Student: The target is a type II toxin-antitoxin system RelE/ParE family toxin from Streptosporangiales: MSDEEAGLWPVVPSEIVSDTLADPKASPEVFSAVAALTVEICENPWLVGSDHLGEDPDWREIIIPKGYGIAEYRINRADHNVILTRIVLF

The starting binder is a nanobody, numbered sequentially along its chain: QVQLVESGGGLVQPGGSLRLSCAASRSISIFEYVGWYRQAPGKERESVASHKSNGTTDYADSVKGRFTISRDNAKNTVYLQMNSLKPEDTAVYYCTTFSRKRWSVSWGQGTQVTVSS

Modelled complex:
């Protein structure tokens, strides 16, 4: 097993994000859009469409595909993962 | 709590123009995101246009080149200029804001736009 074969940044949802996505109000279309976003983050967390928050380039905010909402995530270089910290759905 | 009030909707003939306004009860400079959504009867609500605090705008493919979103922070108002209107633009239009500080979304009550001969 090599880091090159994994090459990816696992995306871990916070407890609050997991709860939001488990809510029946989150339609299958919303769930699919968030899943697509996590795939993009997983491949390269420093997405061109994301904005970093303040001076920290590893704390990011991005519009969920198709405008379903906004996701906030933190790139954890020490553990080589990404924490999806908050989402808000429109 | 932010209150949003849309105005400027109405009945217009195809090819016509309307400008929607969305007045906010608080300074809109605090919102990282403002946007317009629409919902036609029997259809899902869809994003029309968005304006981020950094000046970035985005538009649904169906309205690009015809609609322009803008914000006037001094007047606490978000605008949607709609040109070359088509019958398929008929919908209730909602403005929305996102506050990062509050981590919250606010919606207006909507304004009806009807494009018909």
């Amino acid at each position: 097993m090599s880091d090159e074969e994994a090459g990816l940044w696992p995306v871990v949802p916070s407890e609050i994000v997991s709860d939001t996505l488990a809510d029946p109000k989150a339609s299958p279309e919303v769930f699919s859009a968030v899943a697509a976003l996590t795939v993009e983050i997983c491949e390269n967390p420093w997405l061109v469409g994301s904005d970093h928050l303040g001076e920290d380039p590893d704390w990011r905010e991005i519009i969920i595909p198709k405008g379903y909402g906004i996701a906030e995530y933190r790139i954890n270089r020490a553990d080589h993962n990404v924490i999806l910290t908050r989402i808000v759905l429109f | 709590q932010v209150q949003l009030v849309e105005s400027g909707g109405g009945l217009v003939q195809p090819g016509g123009s309307l400008r929607l306004s969305c007045a906010a009860s608080r300074s809109i400079s605090i919102f990282e995101y403002v946007g317009w959504y629409r919902q036609a009867p029997g259809k899902e609500r869809e994003s029309v246009a968005s304006h981020k605090s950094n000046g970035t705008t985005d538009y649904a493919d169906s309205v690009k080149g015809r609609f322009t979103i803008s914000r006037d922070n001094a007047k606490n108002t978000v605008y949607l200029q709609m040109n070359s209107l088509k019958p398929e633009d008929t919908a209730v239009y909602y403005c929305t804001t996102f506050s990062r500080k509050r981590w919250s979304v606010s919606w207006g009550q909507g304004t009806q736009v009807t494009v018909s001969s």

Where does it sit?

Tutor: On the target's strands and neighboring loops, where hydrophobic Ile63, Ile70, Val88 and Phe90 lie near charged Asp51, Glu61, Glu72 and Arg86. Every structure and binding outcome here is predicted rather than measured.

Student: In the binder, CDR1's Tyr33 packs on target Ile63, Ile70 and Phe90, and CDR2's Lys52 forms a salt bridge with target Asp51. Tell me if Y33N with K52G compromises binding.

Tutor: Yes, predicted binding is compromised, and no reliable pose emerges. Losing a ring and a charge together probably removes useful anchors.

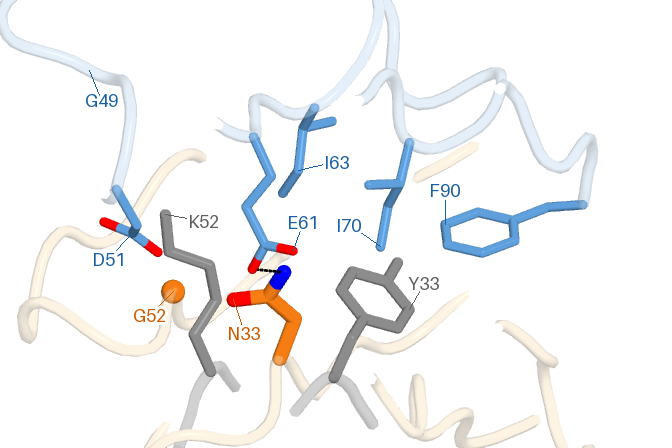
Y33N and K52G near target Asp51, Ile63 and Phe90, with old side chains gray, new ones orange and target residues blue. Throughout, dashed lines are the polar contacts of just the one model drawn; the text counts only contacts that most of the models share.

Student: Binder Ser29 has no lasting contact, while Lys52 and Asn54 engage target Asp51. Suppose someone swapped in S29R, K52R and N54G. An upgrade?

Tutor: No, a predicted downgrade, again without a dependable pose. Arginine preserves the charge at 52, and the cause is unclear.

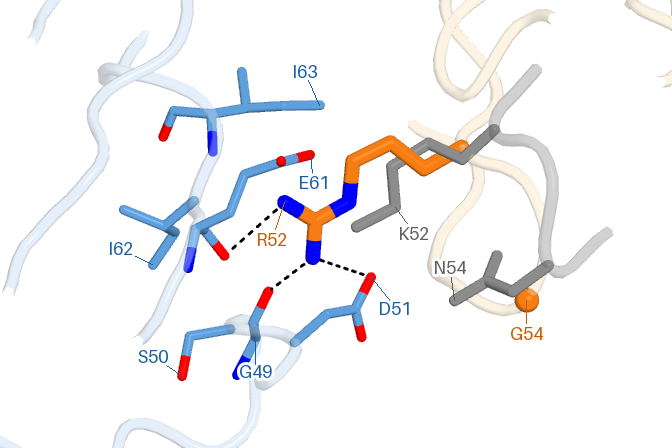
K52R and N54G near target Gly49 and Asp51.

Student: Binder Asn54 hydrogen-bonds to target Asp51; Asp58 and Lys101 have no steady partners. Does the N54S, D58A, K101R mutant bind more tightly?

Tutor: No, about as tightly, by prediction. That hydrogen bond goes, as does binder Trp103's to target Ile87, but binder Lys52 gains one to target Gly49's backbone, perhaps compensating.

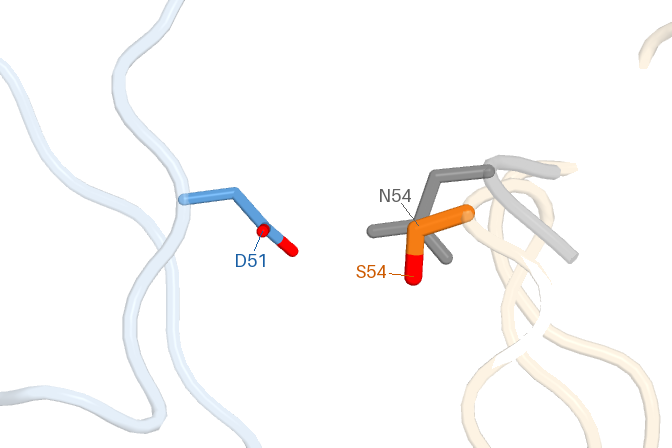
N54S beside target Asp51.

Student: In CDR3, Phe98 packs on target Ile70 and Val88, and Trp103 on target Glu72 and Arg86 through Val88. Is changing both and Asn54, as N54H, F98V and W103V, an upgrade or a downgrade?

Tutor: A large predicted downgrade, with no convincing placement. Two valines probably cannot cover the strand surface those rings did.

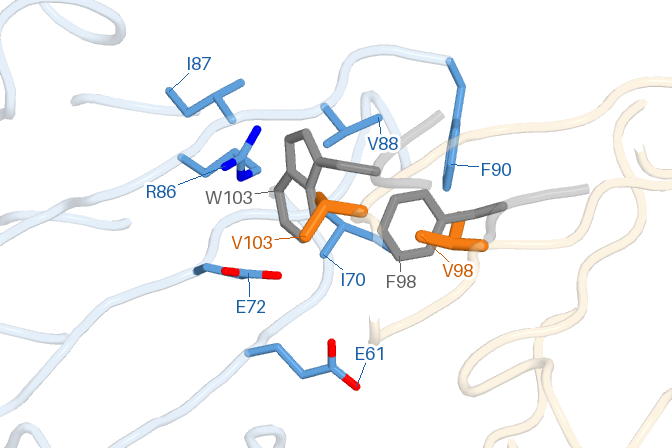
W103V and F98V near target Ile70, Arg86 and Val88.

Student: Binder Glu32 only grazes target Glu61. True or false: E32Y, along with K52R, F98Y and W103Y at the contacts just discussed, would favor binding.

Tutor: True in the prediction, making this the incumbent, our best so far. Binder Tyr32 hydrogen-bonds to target Asp51 and packs on Glu61 and Ile70. Binder Arg52 keeps its salt bridge, adding target Gly49's backbone and Ile63. Binder Tyr98 adds target Phe90, while Tyr103 covers less than tryptophan did. Broader packing and one less acid facing acids may both help.

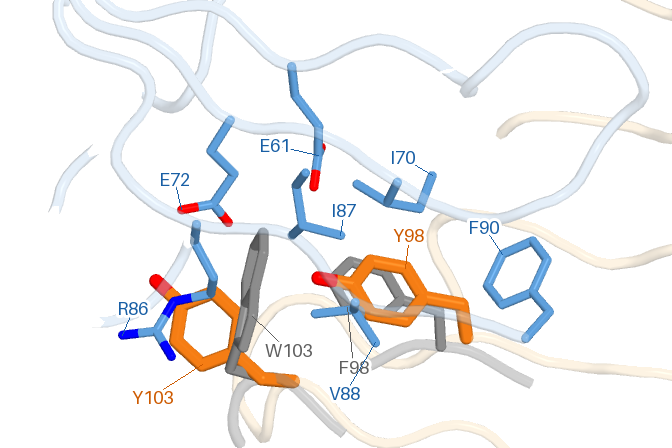
W103Y and F98Y near target Ile70, Arg86 and Phe90.

Student: So binder Tyr32 reaches target Asp51, and Tyr98 the hydrophobic patch. How's binding affected by Y32R and Y98M?

Tutor: Negatively, the prediction says. Binder Met98 keeps the same partners and Arg32 pairs with target Glu61 and Glu72, but binder Arg52 and Arg100 each lose a salt bridge. The arginines may be competing.

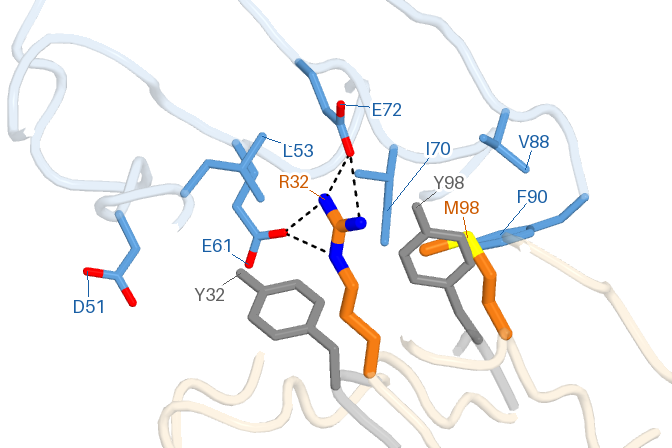
Y98M and Y32R near target Glu61, Ile70 and Glu72.

Student: Binder Tyr32 and Asn54 bond to target Asp51, while Tyr98 and Tyr103 lie on the strands. Tell me if Y32S, N54D, Y98F and Y103W compromise binding.

Tutor: Yes, predicted binding suffers. Binder Ser32 bonds to target Glu61 and Trp103 regains packing, but Phe98 loses target Phe90. Binder Asp54 also faces target Asp51, a plausible repulsion.

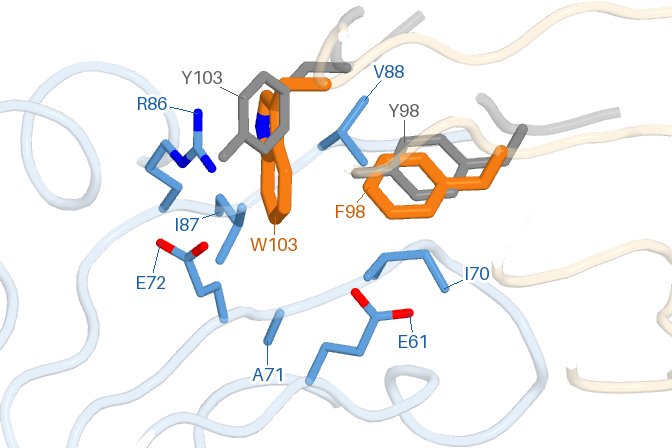
Y103W and Y98F near target Ile70, Arg86 and Val88.

Student: Binder Tyr32 meets the target's acids, Tyr33 its Ile63 and Phe90, and Tyr103 its Glu72 and Arg86. Would Y32R, Y33F and Y103N be an upgrade?

Tutor: More of a wash, as modelled. Binder Phe33 packs as before, suggesting the hydroxyl is dispensable, and Asn103 hydrogen-bonds to target Arg86. Binder Arg32 takes target Asp51 and Glu61 from Arg52 and Arg100, so salt bridges mostly change hands.

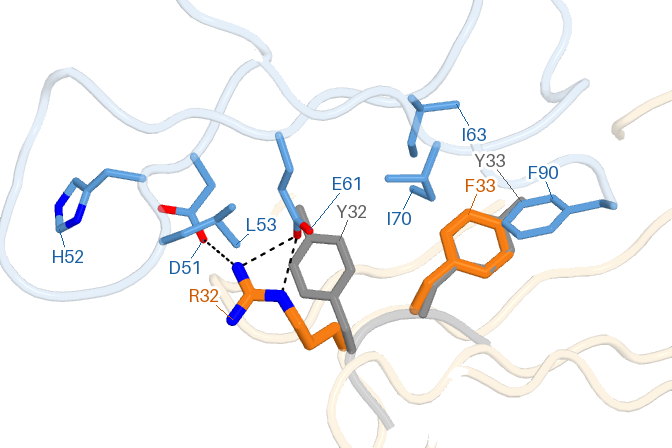
Y32R and Y33F near target Asp51, Glu61 and Ile63.

Student: The incumbent still has Tyr32 by target Asp51, Tyr98 on target Ile70, Val88 and Phe90, and Tyr103 by target Arg86. Does the Y32F, Y98R, Y103F mutant bind more tightly?

Tutor: No, far less tightly by prediction, with no trustworthy pose. A charge on that hydrophobic patch is a likely culprit, though it isn't isolated.

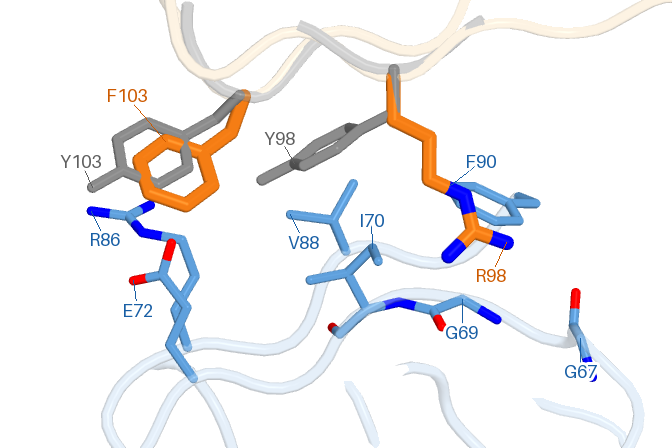
Y103F and Y98R overlaid on the incumbent's pose, near target Ile70, Arg86 and Phe90.

Student: Binder Arg52 pairs with target Asp51, Tyr103 leans on target Arg86, and Val105 on target Phe90. Is R52V with Y103L and V105F an upgrade or a downgrade?

Tutor: A steep predicted downgrade, leaving the pose uncertain. Valine cannot form the salt bridge, and phenylalanine might crowd position 105.

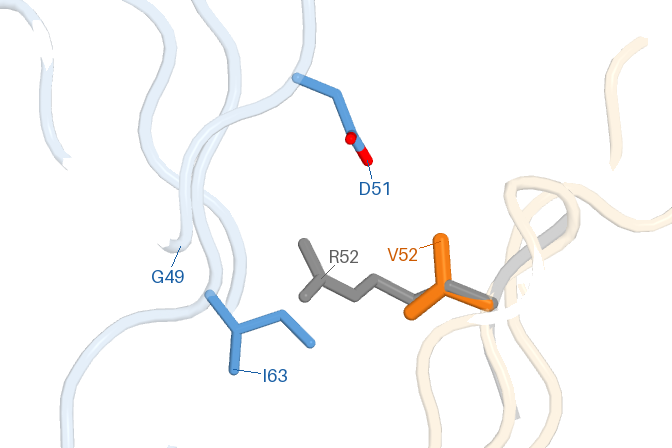
R52V overlaid on the incumbent's pose, near target Gly49, Asp51 and Ile63.

Student: Binder Tyr32 and Arg52 share target Asp51. True or false: Y32S with R52K would favor binding.

Tutor: True, as predicted, and this becomes the incumbent. Binder Lys52 keeps all arginine's partners, Ser32 merely brushes target Glu61, and framework Tyr37 gains packing on target Gly67. The contacts don't readily explain the gain, but the ring at 32 appears unnecessary.

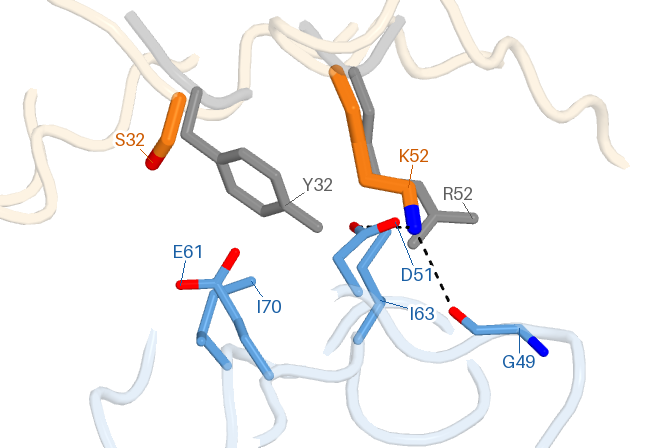
R52K and Y32S near target Gly49, Asp51 and Glu61.

Student: Now binder Lys52 and Asn54 hold target Asp51, while Ile28 has no steady contact. How's binding affected by I28V, K52R and N54S?

Tutor: It isn't, really, in the prediction. Binder Ser54 keeps the hydrogen bond and Arg52 adds one to target Glu61's backbone, while Tyr103 loses target Glu72. These may cancel.

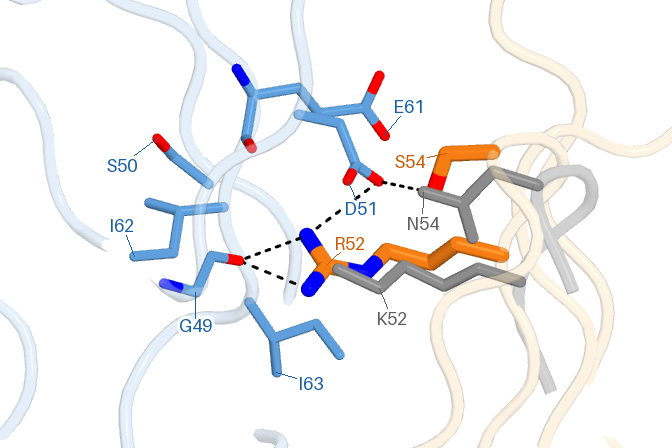
K52R and N54S near target Asp51 and Glu61.

Student: Take that same pair holding target Asp51, plus binder Thr56, which has no regular partner. Tell me if K52R, N54S and T56S compromise binding.

Tutor: No, predicted binding is intact, so the incumbent stays. Binder Arg52 and Ser54 both engage target Asp51, which Ser56 just skims. These conservative swaps seem to preserve the loop's chemistry.

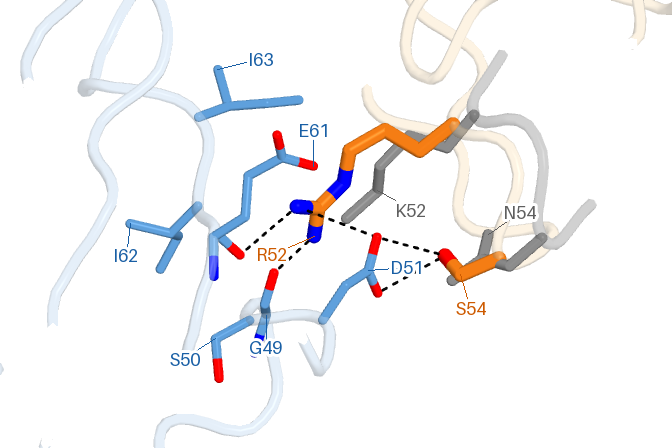
K52R and N54S near target Gly49, Asp51 and Ile63.

Student: Binder Tyr33 and Tyr98 cover the hydrophobic patch, Ser50 grazes target Ile63, and Arg100 pairs with target Glu61. Suppose we swap in Y33V, S50Y, Y98S and R100M. An upgrade?

Tutor: No, a severe predicted downgrade without a credible pose. Two rings and a salt bridge go at once, probably too much to spare.

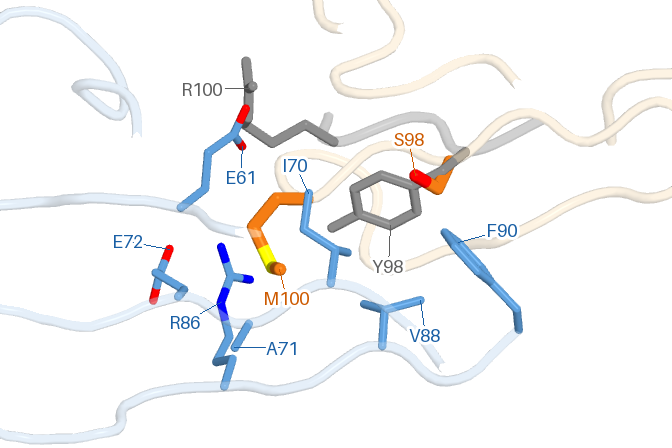
R100M and Y98S near target Glu61, Ile70 and Phe90.

Student: Binder Arg102 in CDR3 has no stable contact, and Lys52 and Asn54 still hold target Asp51. Does the K52R, N54S, R102D mutant bind more tightly?

Tutor: Yes, it is predicted to, and it becomes the incumbent. Binder Arg52 and Ser54 retain target Asp51, while Tyr103 loses target Glu72. Because K52R and N54S only tied in other company, R102D may be the difference. Yet Asp102 has no steady partner either, so contacts offer no explanation.

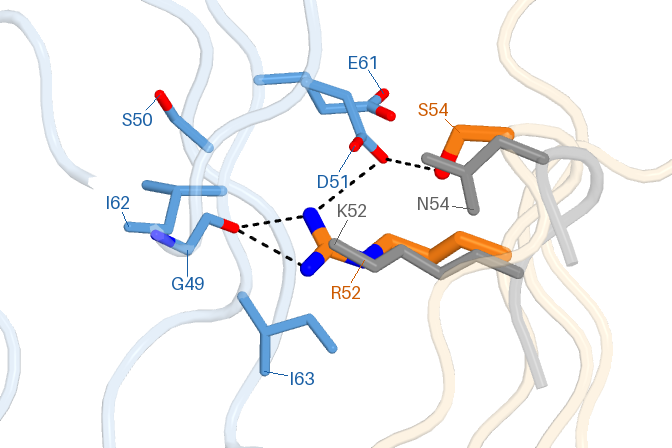
K52R and N54S near target Gly49, Asp51 and Glu61.

Student: Binder Ser32 brushes target Glu61, Ser50 brushes target Ile63, and Tyr103 packs on target Arg86 and Val88. Is S32E with S50T and Y103F an upgrade or a downgrade?

Tutor: A predicted downgrade, although binder Phe103 keeps its partners, Thr50 packs on target Ile63 and Arg52 gains target Glu61. Returning an acid to 32, near that glutamate, might be the cost.

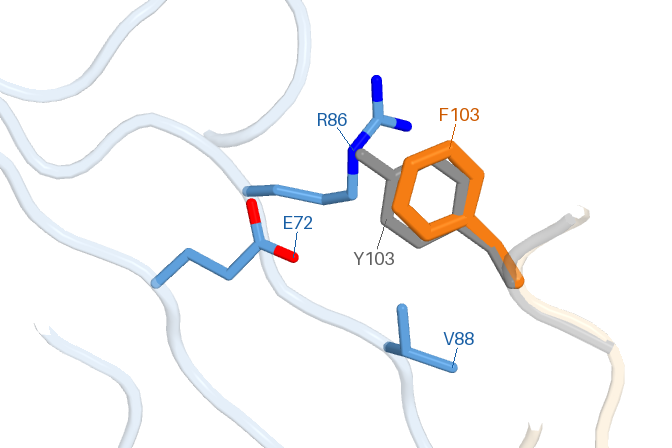
Y103F near target Glu72, Arg86 and Val88.

Student: Binder Ser50 lies by target Ile63, while Arg52 and Arg100 pair with target Asp51 and Glu61. True or false: S50D, R52T and R100T would favor binding.

Tutor: False; they are expected to disfavor it greatly, and no firm pose appears. Removing two positive charges and adding a negative one probably suits this acidic surface poorly.

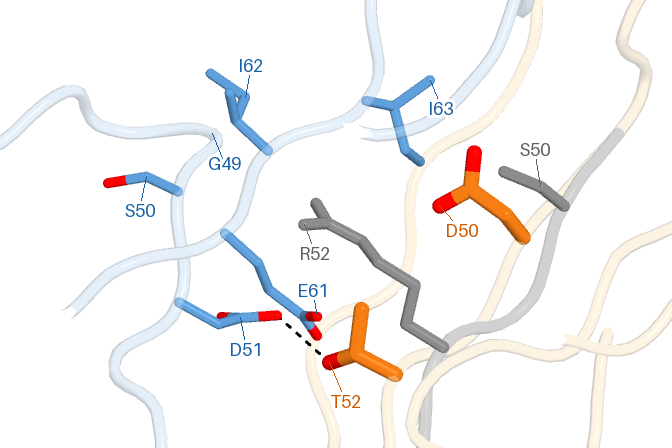
R52T and S50D near target Asp51, Glu61 and Ile63.

Student: Binder Arg52 bonds to target Gly49 and Asp51, and Ser54 to that aspartate too. How's binding affected by R52L and S54K?

Tutor: Very negatively, as modelled. Binder Leu52 packs on target Asp51 and Ile63 but forms neither bond. Binder Lys54 reaches target Asp51, His52 and Gly54 without a salt bridge. Apparently a nearby charge cannot replace the one at 52.

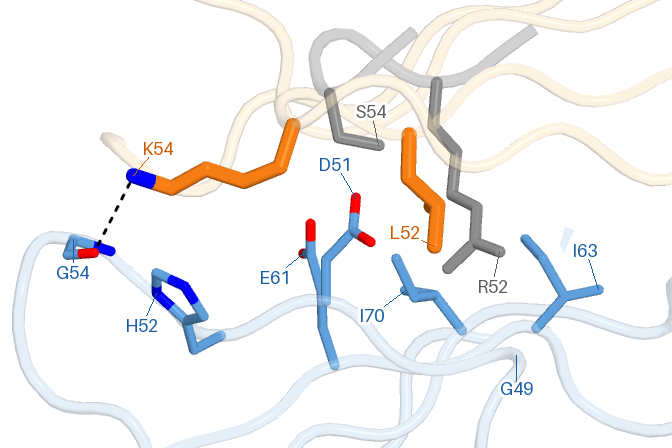
R52L and S54K near target Gly49, Asp51 and His52.

Student: Which design comes out best overall?

Tutor: The incumbent, carrying E32S, K52R, N54S, F98Y, R102D and W103Y relative to the start. It is predicted to bind far better, with moderate confidence in the interface: QVQLVESGGGLVQPGGSLRLSCAASRSISIFSYVGWYRQAPGKERESVASHRSSGTTDYADSVKGRFTISRDNAKNTVYLQMNSLKPEDTAVYYCTTYSRKDYSVSWGQGTQVTVSS

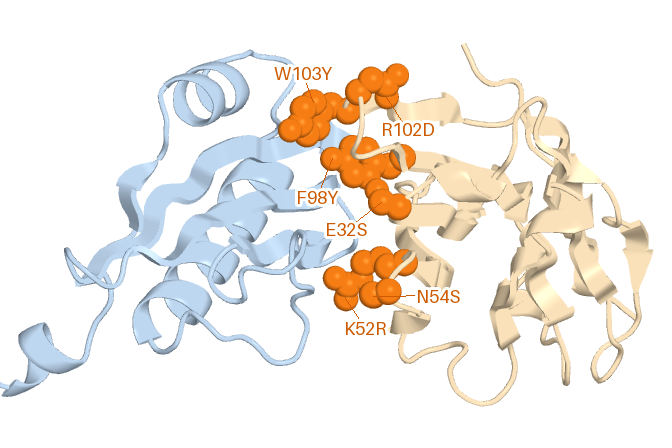
The final complex, target pale blue and binder pale orange, with side chains that differ from the start as orange spheres.

Student: What does this target want from a binder?

Tutor: The predictions favor lysine or arginine at binder position 52 for target Asp51 and Gly49, with serine or asparagine at 54, and arginine at 100 for target Glu61. They favor aromatic rings at binder 33 and 98 over the target's Ile63, Ile70, Val88 and Phe90, with binder Val105 and Trp107 also on Phe90. Tyrosine suits binder 103, beside target Arg86, though asparagine was tolerated in one combination. Serine suffices at 32, and aspartate at 102 may help.

Since mutations came in groups, individual blame is uncertain. Still, the predictions argue against removing the charge at binder 52 or 100, putting small or charged side chains at 98, and placing acids at 32, 50 or 54, near the target's own.